# Antibody Fv design against a chemoreceptor zinc-binding domain

The starting design is an antibody Fv that sits across helices and adjoining loops of its target, a chemoreceptor zinc-binding domain-containing protein from Pseudomonadota. All structures and binding effects described here are predicted; none is measured.

Target sequence: MDFDAAIAAHADWKVNFRIALATHSTVDAQRACSDKICVLGHWLHGEARSKLAGDKTYLQCVEAHRDFHEAAGEVAGAINRRDFQRAADMIDVGSKFHDASMRVAVAVRRLKTLAPA

Starting design: VH: QVQLVESGGGVVRPGRSLRLSCAASGFTDNNDHMNWVRQAPGKGLEWVAYINFDSDEKYYRDSVKGRFTISRDDSKNTLYLQMNSLRTEDTAVYYCARFKISLSPFSFKLEIKYVWGLGTTVTVSS VL: DIVMTQSPLSLSVTPGEPASISCRSSQSPEDRDGLTLLDWYLQKPGHSPQLLIYLVSKRASGVPDRFSGSGSGTEYTLKISRVEAEDVGVYYCMQFQPDSTTFGQGTKLEIK

Here is the predicted structure of the unmutated complex.
Amino acid sequence: MDFDAAIAAHADWKVNFRIALATHSTVDAQRACSDKICVLGHWLHGEARSKLAGDKTYLQCVEAHRDFHEAAGEVAGAINRRDFQRAADMIDVGSKFHDASMRVAVAVRRLKTLAPA
Amino acid sequence: QVQLVESGGGVVRPGRSLRLSCAASGFTDNNDHMNWVRQAPGKGLEWVAYINFDSDEKYYRDSVKGRFTISRDDSKNTLYLQMNSLRTEDTAVYYCARFKISLSPFSFKLEIKYVWGLGTTVTVSS
Amino acid sequence: DIVMTQSPLSLSVTPGEPASISCRSSQSPEDRDGLTLLDWYLQKPGHSPQLLIYLVSKRASGVPDRFSGSGSGTEYTLKISRVEAEDVGVYYCMQFQPDSTTFGQGTKLEIK
């Protein structure tokens, strides 16, 4: 599992949302809201589940990752309904999406320290 | 293969009308926002009009406002430009274009889905 | 509307030598968070424009690494580290906004 690439991929959702806001275009809400489709989600619900079951750091990462995709799905929904001001507020500092993004980044870094090379 | 193909250009006198079409094919998602861009002979690129994904927003360059109308029919995957009260300065090659950036799940990079059509020529002369 | 002014309007370059094209905007196309939808295109003779650089500095897929973009505020630059014969054509900068997309005038690049 490339943990640094996983962090970067989740950060790219914010850039994707900003581009959609600036261009008045759509985003893929189905992919945004699913915690199982992306590379990190596939690993968390597959290999990591069997190898790290019960680990507190792993469970915190699963929760943070689920919360991130729930928030991302809500942002994508607002964008696709053309509620651009609401979507902008929903990604700003202090928002559910912003807080979830930070928690995913922290949780994945902690898992990186546990994974063997 | 994603393609945009324009049609409906021609030679007309000032004051007449033309309707340009842009047929889209090979898209796996819906057409997002779409644009018309034109290029007068020997000149640079000039944006003409924009339409968003639900047709709620339409924007025009000032020189064509009130004369040109952008529209789309998503059931036919076709973009239109109705050009009324044509002037000699409207003479150009007209391109339709899509400027979409999306996230690639395989490369962890933003993916550019920019597509330009081949252009259709409009000549307005007396 | 943001006016994009390119310089030079014409370049004649010996193959293998560098080239630099600037694009000045009448006001910054950056949003409040630093997002800048500024692109560079190459239009080869007889062809539709093709994207080289997006978001100021990111190379489009398949674009050689001899092309680079930079800039901030009102000044943006496209550089070609070693010009090749296939690079001839007209280069445009573009800033994208739904209601006011604008292009520079173009810079014609020729081989000496």
């Amino acid at each position: 599992m490339d943990f640094d690439a996983a962090i970067a991929a989740h950060a790219d959702w914010k850039v994707n949302f900003r581009i959609a806001l600036a261009t008045h275009s759509t985003v893929d809400a189905q992919r945004a809201c699913s915690d199982k489709i992306c590379v990190l989600g596939h690993w968390l619900h597959g290999e990591a589940r069997s190898k790290l079951a019960g680990d507190k750091t792993y469970l915190q990462c699963v929760e943070a990752h689920r919360d991130f995709h729930e928030a991302a799905g809500e942002v994508a929904g607002a964008i696709n309904r053309r509620d651009f001001q609401r979507a902008a507020d929903m990604i700003d500092v202090g928002s559910k999406f912003h807080d979830a993004s930070m928690r995913v980044a922290v949780a994945v870094r902690r898992l990186k320290t546990l994974a063997p090379a | 293969q994603v393609q945009l193909v324009e049609s409906g250009g021609g030679v007309v006198r000032p004051g007449r009308s033309l309707r340009l079409s842009c047929a889209a094919s090979g898209f796996t998602d819906n057409n997002d926002h779409m644009n018309w861009v034109r290029q007068a002979p020997g000149k640079g690129l000039e944006w003409v009009a924009y339409i968003n994904f639900d047709s709620d927003e339409k924007y025009y360059r000032d020189s064509v406002k009130g004369r040109f109308t952008i529209s789309r029919d998503d059931s036919k995957n076709t973009l239109y430009l109705q050009m009324n009260s044509l002037r000699t300065e409207d003479t150009a090659v007209y391109y339709c274009a899509r400027f979409k950036i999306s996230l690639s799940p395989f490369s962890f990079k933003l993916e550019i889905k920019y597509v330009w059509g081949l252009g259709t020529t409009v000549t307005v002369s007396s | 509307d943001i006016v994009m002014t390119q310089s030079p309007l014409s370049l004649s370059v010996t193959p293998g030598e560098p080239a630099s094209i600037s694009c000045r905007s009448s006001q910054s196309p950056e949003d409040r968070d630093g997002l800048t939808l500024l692109d560079w295109y190459l239009q080869k003779p007889g062809h539709s424009p093709q994207l080289l650089i997006y978001l100021v500095s990111k190379r489009a897929s398949g674009v050689p690494d001899r092309f680079s973009g930079s800039g901030s505020g009102t000044e943006y630059t496209l550089k070609i580290s070693r010009v090749e014969a296939e690079d001839v054509g007209v280069y445009y900068c573009m800033q994208f906004q739904p209601d006011s997309t604008t292009f520079g005038q173009g810079t014609k690049l020729e081989i000496k």

Numbering is sequential along each chain. Heavy-chain CDR3 lies on the helices, touching target Ala9, Asp12, Trp13, Ile19 and Arg31, among others. Heavy-chain CDR1 and CDR2 meet the target's His24–Thr26 loop, and CDR2 also reaches target Arg82. The light chain covers target Arg18, Ile19, Ala22 and Thr23. Each step applies replacements to the incumbent, the best design so far.

Step 1. With heavy-chain phenylalanine 53 changed to asparagine, glutamate 57 to leucine, tyrosine 59 to serine and leucine 103 to alanine, predicted affinity falls sharply. In the incumbent, heavy-chain Phe53 rests against target Ser25, Thr26, Asn80 and Arg82, Glu57 hydrogen-bonds to target His24, and Leu103 covers target Asp12 and Trp13. The variant cannot be placed reliably, so loss of these contacts is only a plausible cause.

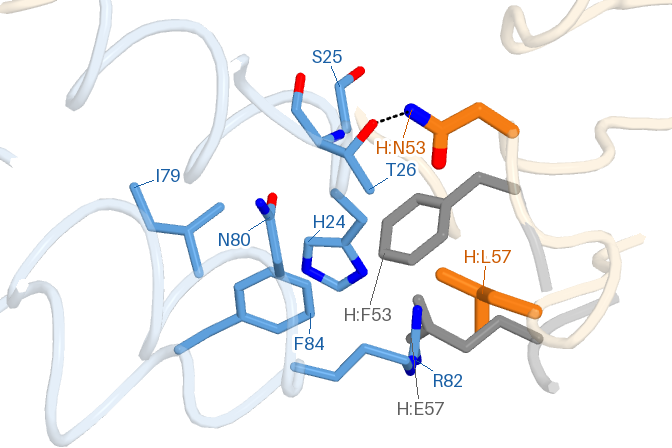
Heavy-chain phenylalanine 53 to asparagine and glutamate 57 to leucine, with old side chains gray, new ones orange, and target residues including His24, Thr26 and Arg82 blue. Each close-up shows one of several predicted models, with close polar atoms joined by dashes; the discussion ignores those that don't recur across predictions.

Step 2. The bottom line on heavy-chain tyrosine 50 to aspartate, aspartate 54 to tyrosine, tyrosine 59 to threonine and serine 102 to asparagine is much poorer predicted binding. Heavy-chain Tyr50 starts out hydrogen-bonded to the backbone of target Thr23 and His24, which a short aspartate may not reach. Heavy-chain Asp54 forms a salt bridge with target Arg82. No trustworthy structure emerges to show which replacement matters.

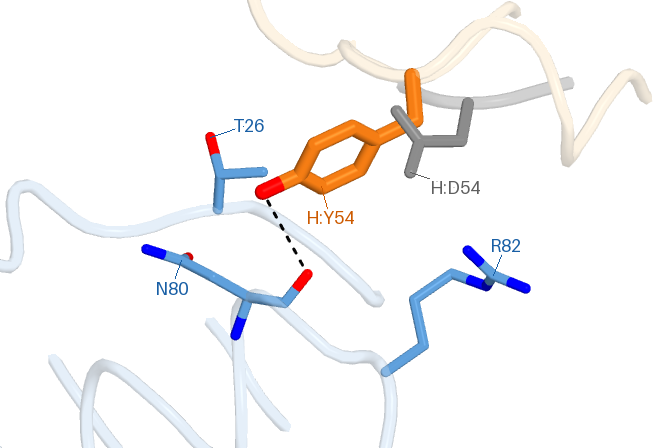
Heavy-chain aspartate 54 to tyrosine, beside target Thr26, Asn80 and Arg82.

Step 3. Changing heavy-chain tyrosine 50 to asparagine and leucine 103 to valine, plus light-chain leucine 37 to glycine, is predicted to render the Fv far less potent at binding. Each side chain shrinks, including heavy-chain Leu103 over target Trp13 and light-chain Leu37 against target Ala22. This could leave gaps, although the variant's position is too uncertain to tell.

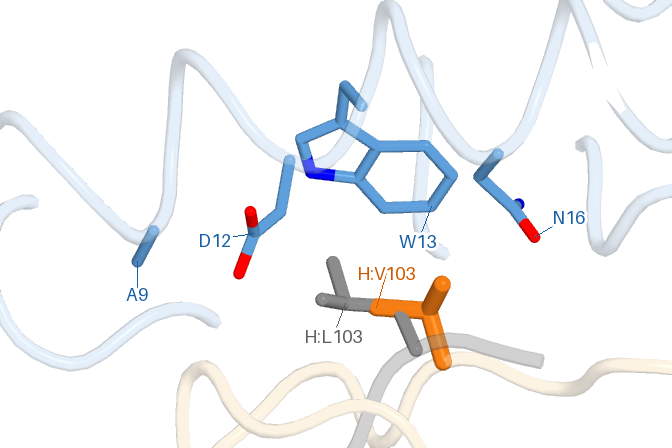
Heavy-chain leucine 103 to valine, overlaid on the earlier design's pose, with target Ala9, Asp12, Trp13 and Asn16.

Step 4. With heavy-chain aspartate 32 changed to threonine, histidine 33 to glutamine and proline 105 to tryptophan, plus light-chain phenylalanine 96 to histidine, affinity is expected to drop steeply. Beforehand, heavy-chain Asp32 hydrogen-bonds to target Thr26, heavy-chain Pro105 leans on target Arg31, and light-chain Phe96 touches target Thr23. Removing a proline could reshape the loop, but without a dependable model of the complex the cause stays open.

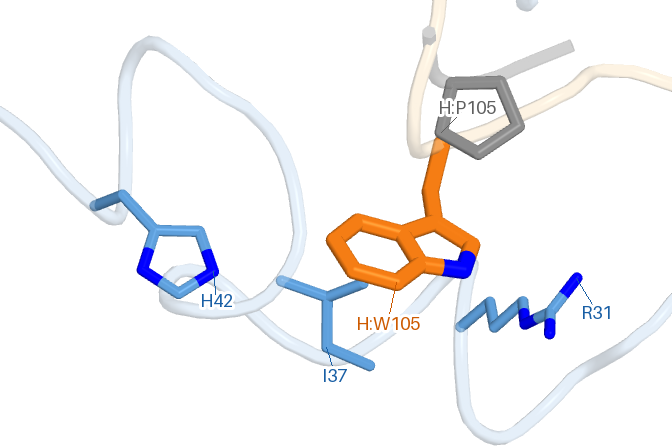
Heavy-chain proline 105 to tryptophan, near target Arg31, Ile37 and His42.

Step 5. For heavy-chain lysine 100 to serine and phenylalanine 108 to leucine, with light-chain leucine 37 to valine, the computed bottom line is much poorer binding. Heavy-chain Phe108 lies against target Ala9 and Val39, and light-chain Leu37 against target Ala22, while heavy-chain Lys100 only grazes target Thr26. The variant has no clear binding orientation, and the old contacts single out no cause.

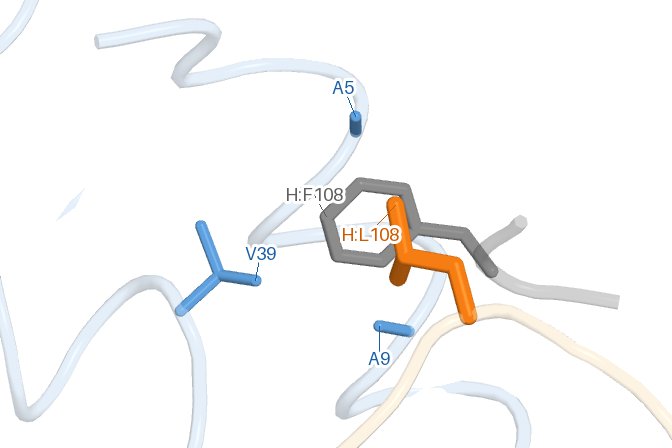
Heavy-chain phenylalanine 108 to leucine, with target Ala5, Ala9 and Val39.

Step 6. Light-chain leucine 37 to phenylalanine, on its own, renders the Fv a far weaker binder in the prediction. The leucine sits against target Ala22, and the larger, stiffer ring may not fit the interface as the starting design arranges it. No reliable placement is available to check this. The starting design remains the incumbent.

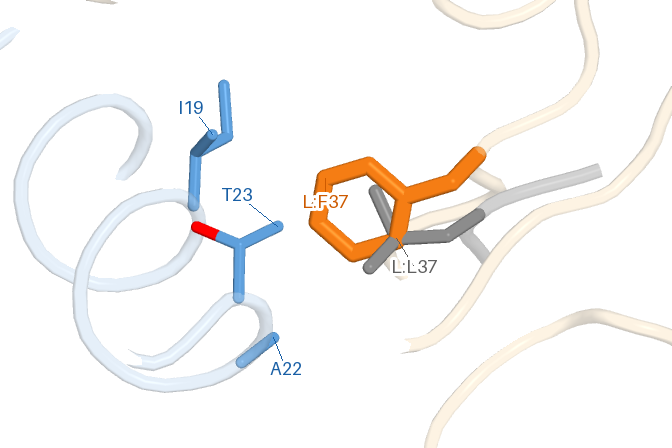
Light-chain leucine 37 to phenylalanine, facing target Ile19, Ala22 and Thr23.

Step 7. With heavy-chain aspartate 56 changed to serine, isoleucine 101 to tyrosine and phenylalanine 108 to glycine, plus light-chain lysine 58 to arginine, predicted affinity increases. Heavy-chain Ser56 hydrogen-bonds to target Arg82 in place of a salt bridge, and Tyr101 keeps the contact with target Ile19. Heavy-chain Gly108 gives up the ring's packing on target Ala9 and Val39, while light-chain Arg58 just reaches target Asp12. The backbones of heavy-chain Ser104 and Leu110 gain hydrogen bonds to target Arg31 and Asp12, respectively, and light-chain Leu37 leaves target Ala22. Flexible glycine may let CDR3 settle differently, though its effect is not isolated. This variant becomes the incumbent.

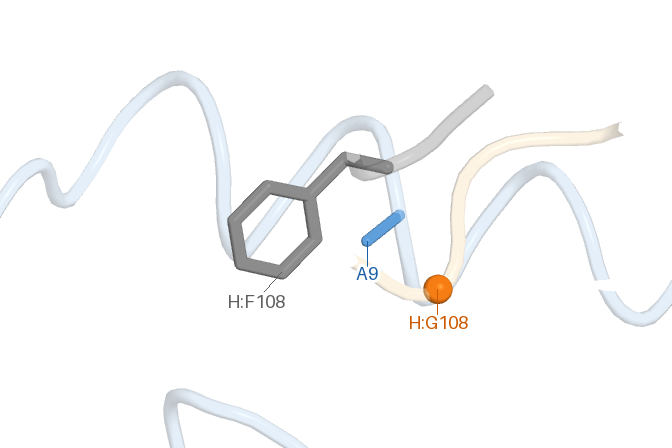
Heavy-chain phenylalanine 108 to glycine near target Ala9, with the old binder overlaid on the new pose.

Step 8. The verdict on light-chain aspartate 33 to tyrosine is poorer predicted binding. The position keeps its backbone hydrogen bond to target Arg18 and adds packing against target Arg18, Leu21, Ala22 and Ala88. Meanwhile, heavy-chain CDR1 loses contacts with target Ser25, Thr26 and Val27. The local gain may come at the expense of fit elsewhere, and the replacement is dropped.

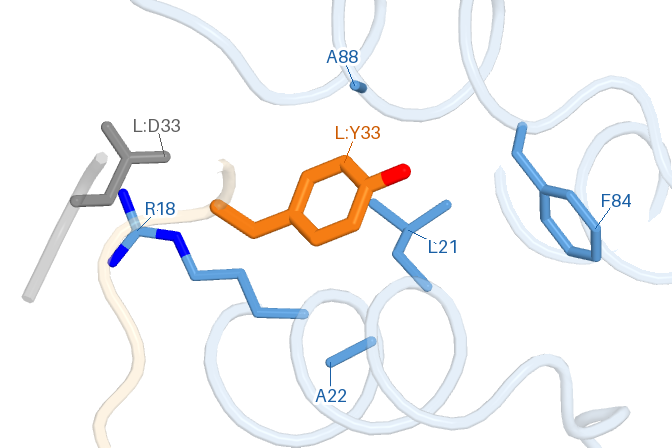
Light-chain aspartate 33 to tyrosine among target Arg18, Leu21, Ala22 and Ala88, with the old binder overlaid on the new pose.

Step 9. Changing heavy-chain aspartate 54 to lysine, serine 104 to aspartate and phenylalanine 106 to methionine is expected to render binding weaker. Heavy-chain Lys54 loses touch with target Arg82, plausibly through charge repulsion, and Asp104 lacks the backbone hydrogen bond to target Arg31. Heavy-chain Met106 retains a backbone bond to target Val39 but not the packing. Any of these could contribute, and the incumbent stays.

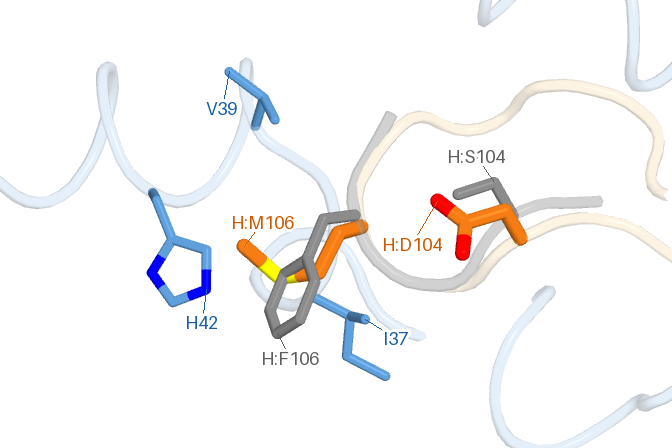
Heavy-chain phenylalanine 106 to methionine and serine 104 to aspartate, with target Ile37, Val39 and His42.

Step 10. With heavy-chain asparagine 30 changed to phenylalanine, aspartate 32 to tyrosine, histidine 33 to alanine and serine 104 to tyrosine, computed affinity decreases greatly. The old residues hydrogen-bond to target Val27, Thr26, Ser25 and Arg31, respectively, and all those bonds disappear. This polar stretch seems poorly served by the combination of bulky rings and alanine, which is discarded.

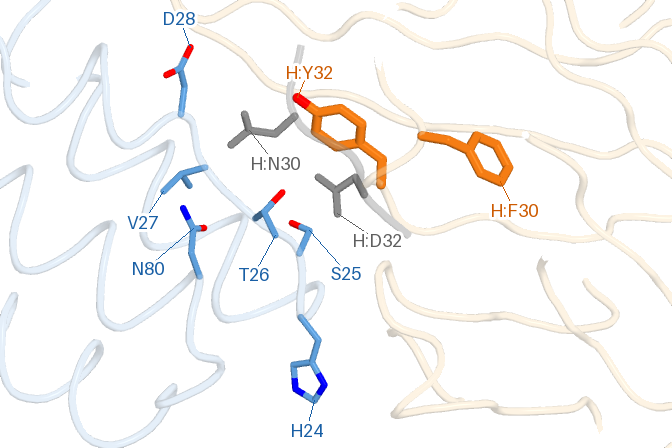
Heavy-chain aspartate 32 to tyrosine and asparagine 30 to phenylalanine, along target His24 through Asp28.

Step 11. The upshot of heavy-chain aspartate 32 to glutamate, phenylalanine 53 to asparagine, glutamate 57 to aspartate and tyrosine 101 to asparagine is poorer modelled binding. Heavy-chain Glu32 loses target Ser25 and Thr26, while Asn53 takes over the hydrogen bonding to target Thr26. Heavy-chain Asp57 adds a salt bridge to target Arg82, and Asn101 a hydrogen bond to target Asn16. Polar groups must shed water to bind, so these bonds may not repay the loss of aromatic surface. The incumbent is unchanged.

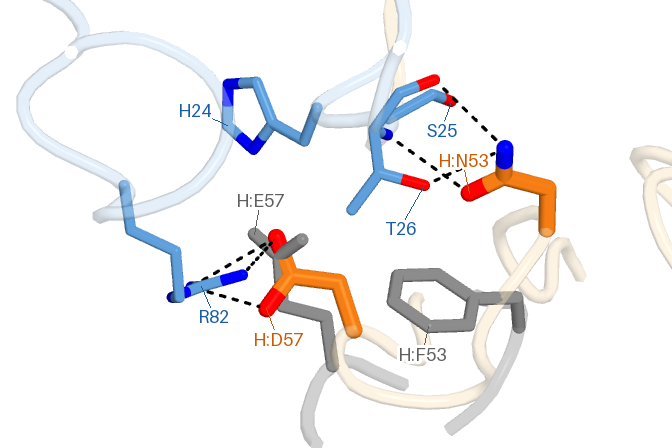
Heavy-chain phenylalanine 53 to asparagine and glutamate 57 to aspartate near target His24, Ser25, Thr26 and Arg82, with the old binder overlaid on the new pose.

Step 12. Heavy-chain lysine 109 to arginine is predicted to render the Fv more potent at binding. Where lysine only brushes target Ala9 and Asp12, arginine lies against target Ala8, Ala9 and Asp12 and forms a salt bridge with the aspartate. The charge is the same, so the gain probably comes from the reach and flat shape of the guanidinium group. The replacement joins the incumbent.

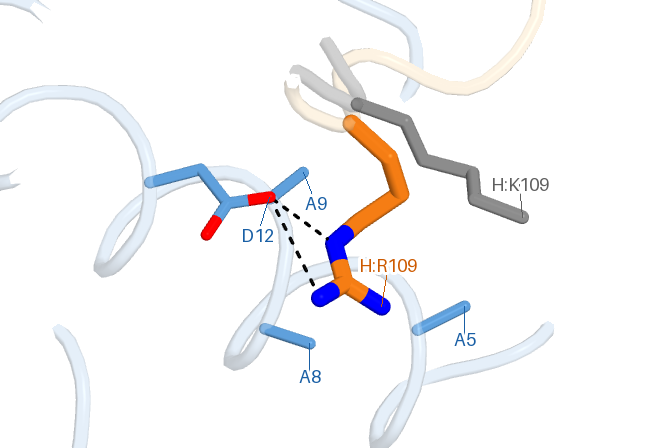
Heavy-chain lysine 109 to arginine, beside target Ala5, Ala8, Ala9 and Asp12.

Step 13. With heavy-chain serine 107 changed to threonine, plus light-chain aspartate 33 to glutamate and leucine 37 to phenylalanine, affinity is expected to rise. Heavy-chain Thr107, like the serine, hardly meets target Ala9. Light-chain Glu33 trades a backbone hydrogen bond to target Arg18 for packing, and Phe37 spans target Ile19 and Ala22, where leucine reaches only the former. The same phenylalanine does badly in step 6, so the intervening or accompanying replacements presumably help accommodate it. All three replacements carry forward.

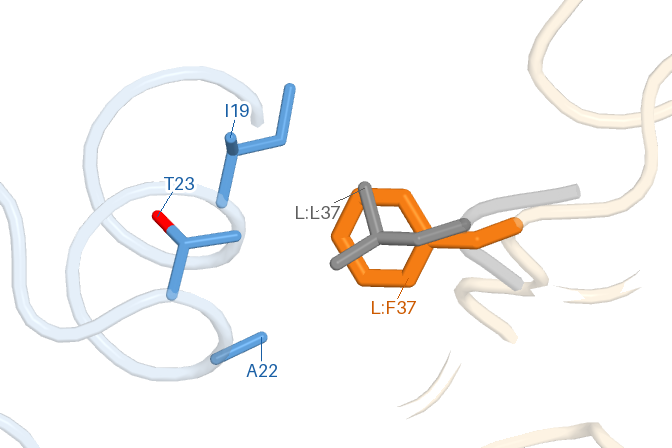
Light-chain leucine 37 to phenylalanine, with target Ile19, Ala22 and Thr23.

Step 14. The bottom line on heavy-chain asparagine 31 to histidine, tyrosine 50 to leucine and proline 105 to tyrosine, with light-chain leucine 55 to phenylalanine, is much poorer predicted binding. Heavy-chain Tyr105 spreads over target Trp13, Asp28, Arg31 and Ala32, well beyond the proline's light touch, and light-chain Phe55 presses on target Ile19. However, heavy-chain His31 loses the hydrogen bond to target Thr26, and the backbones of heavy-chain Leu103 and Ser104 lose theirs to target Arg31. These losses may outweigh the added packing, and the incumbent holds.

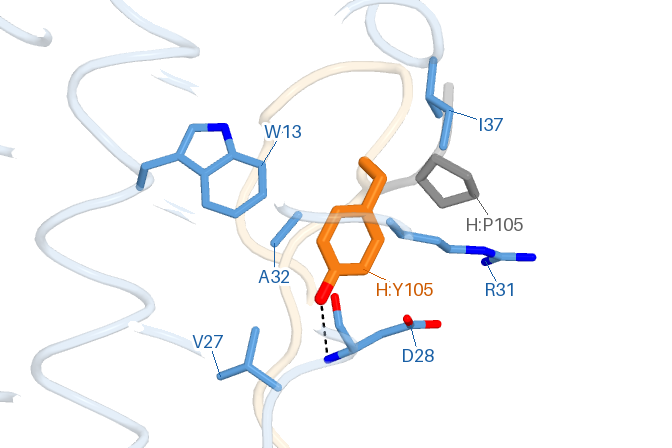
Heavy-chain proline 105 to tyrosine among target Trp13, Asp28, Arg31 and Ala32, with the old binder overlaid on the new pose.

Step 15. Heavy-chain aspartate 54 to leucine leaves predicted binding about the same. The salt bridge with target Arg82 gives way to packing against that residue, suggesting that negative charge is optional here. The incumbent keeps its aspartate.

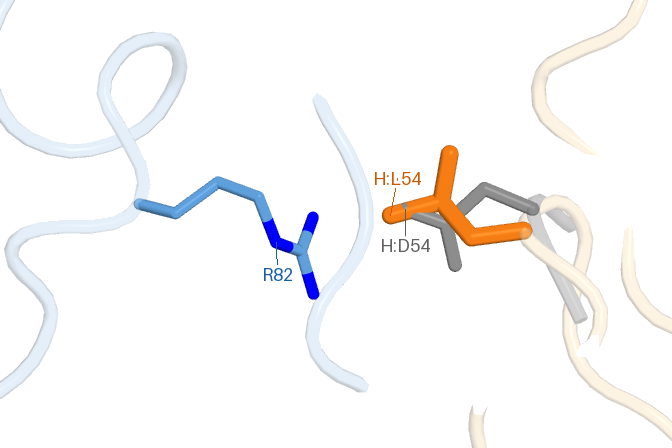
Heavy-chain aspartate 54 to leucine, next to target Arg82.

The best design overall comes from step 13, with a confidently modelled interface and far better predicted binding than the start. It carries heavy-chain Ser56, Tyr101, Thr107, Gly108 and Arg109, and light-chain Glu33, Phe37 and Arg58.

Final design: VH: QVQLVESGGGVVRPGRSLRLSCAASGFTDNNDHMNWVRQAPGKGLEWVAYINFDSSEKYYRDSVKGRFTISRDDSKNTLYLQMNSLRTEDTAVYYCARFKYSLSPFTGRLEIKYVWGLGTTVTVSS VL: DIVMTQSPLSLSVTPGEPASISCRSSQSPEDREGLTFLDWYLQKPGHSPQLLIYLVSRRASGVPDRFSGSGSGTEYTLKISRVEAEDVGVYYCMQFQPDSTTFGQGTKLEIK

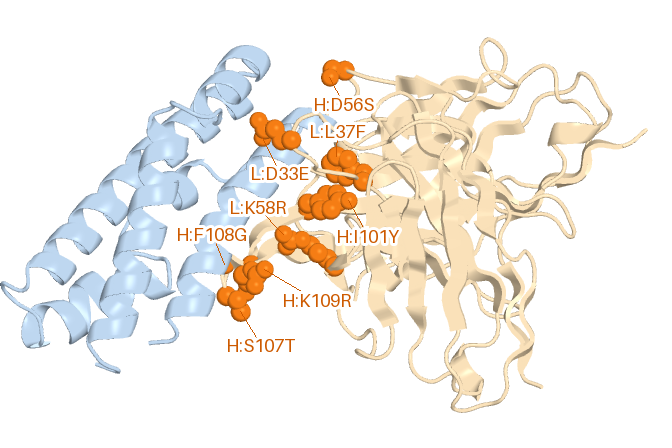
The whole final complex, with the target pale blue, the binder pale orange, and side chains that differ from the start as orange spheres.

On the target's helices, the predictions favor positive charge around target Asp12, most clearly arginine at heavy-chain 109, with light-chain Arg58 also forming a salt bridge. They favor nonpolar cover nearby: heavy-chain Leu103 on target Trp13, and heavy-chain Tyr101 and Leu110 with light-chain Leu35, Phe37 and Phe96 across target Ile19, Ala22 and Thr23. The favored CDR3 shape lets the backbone at heavy-chain 103 and 104 hydrogen-bond to target Arg31.

Along target Thr23 through Thr26, the predictions favor hydrogen-bonding side chains at heavy-chain 31, 33 and 57, beside an aromatic ring at 53. Either aspartate or leucine serves at heavy-chain 54. They disfavor combinations that strip away this polar network, and bulky additions that gain local packing while hydrogen bonds are lost elsewhere. Phenylalanine at light-chain 37 is favored only alongside other replacements, so it should not be assumed to transfer alone.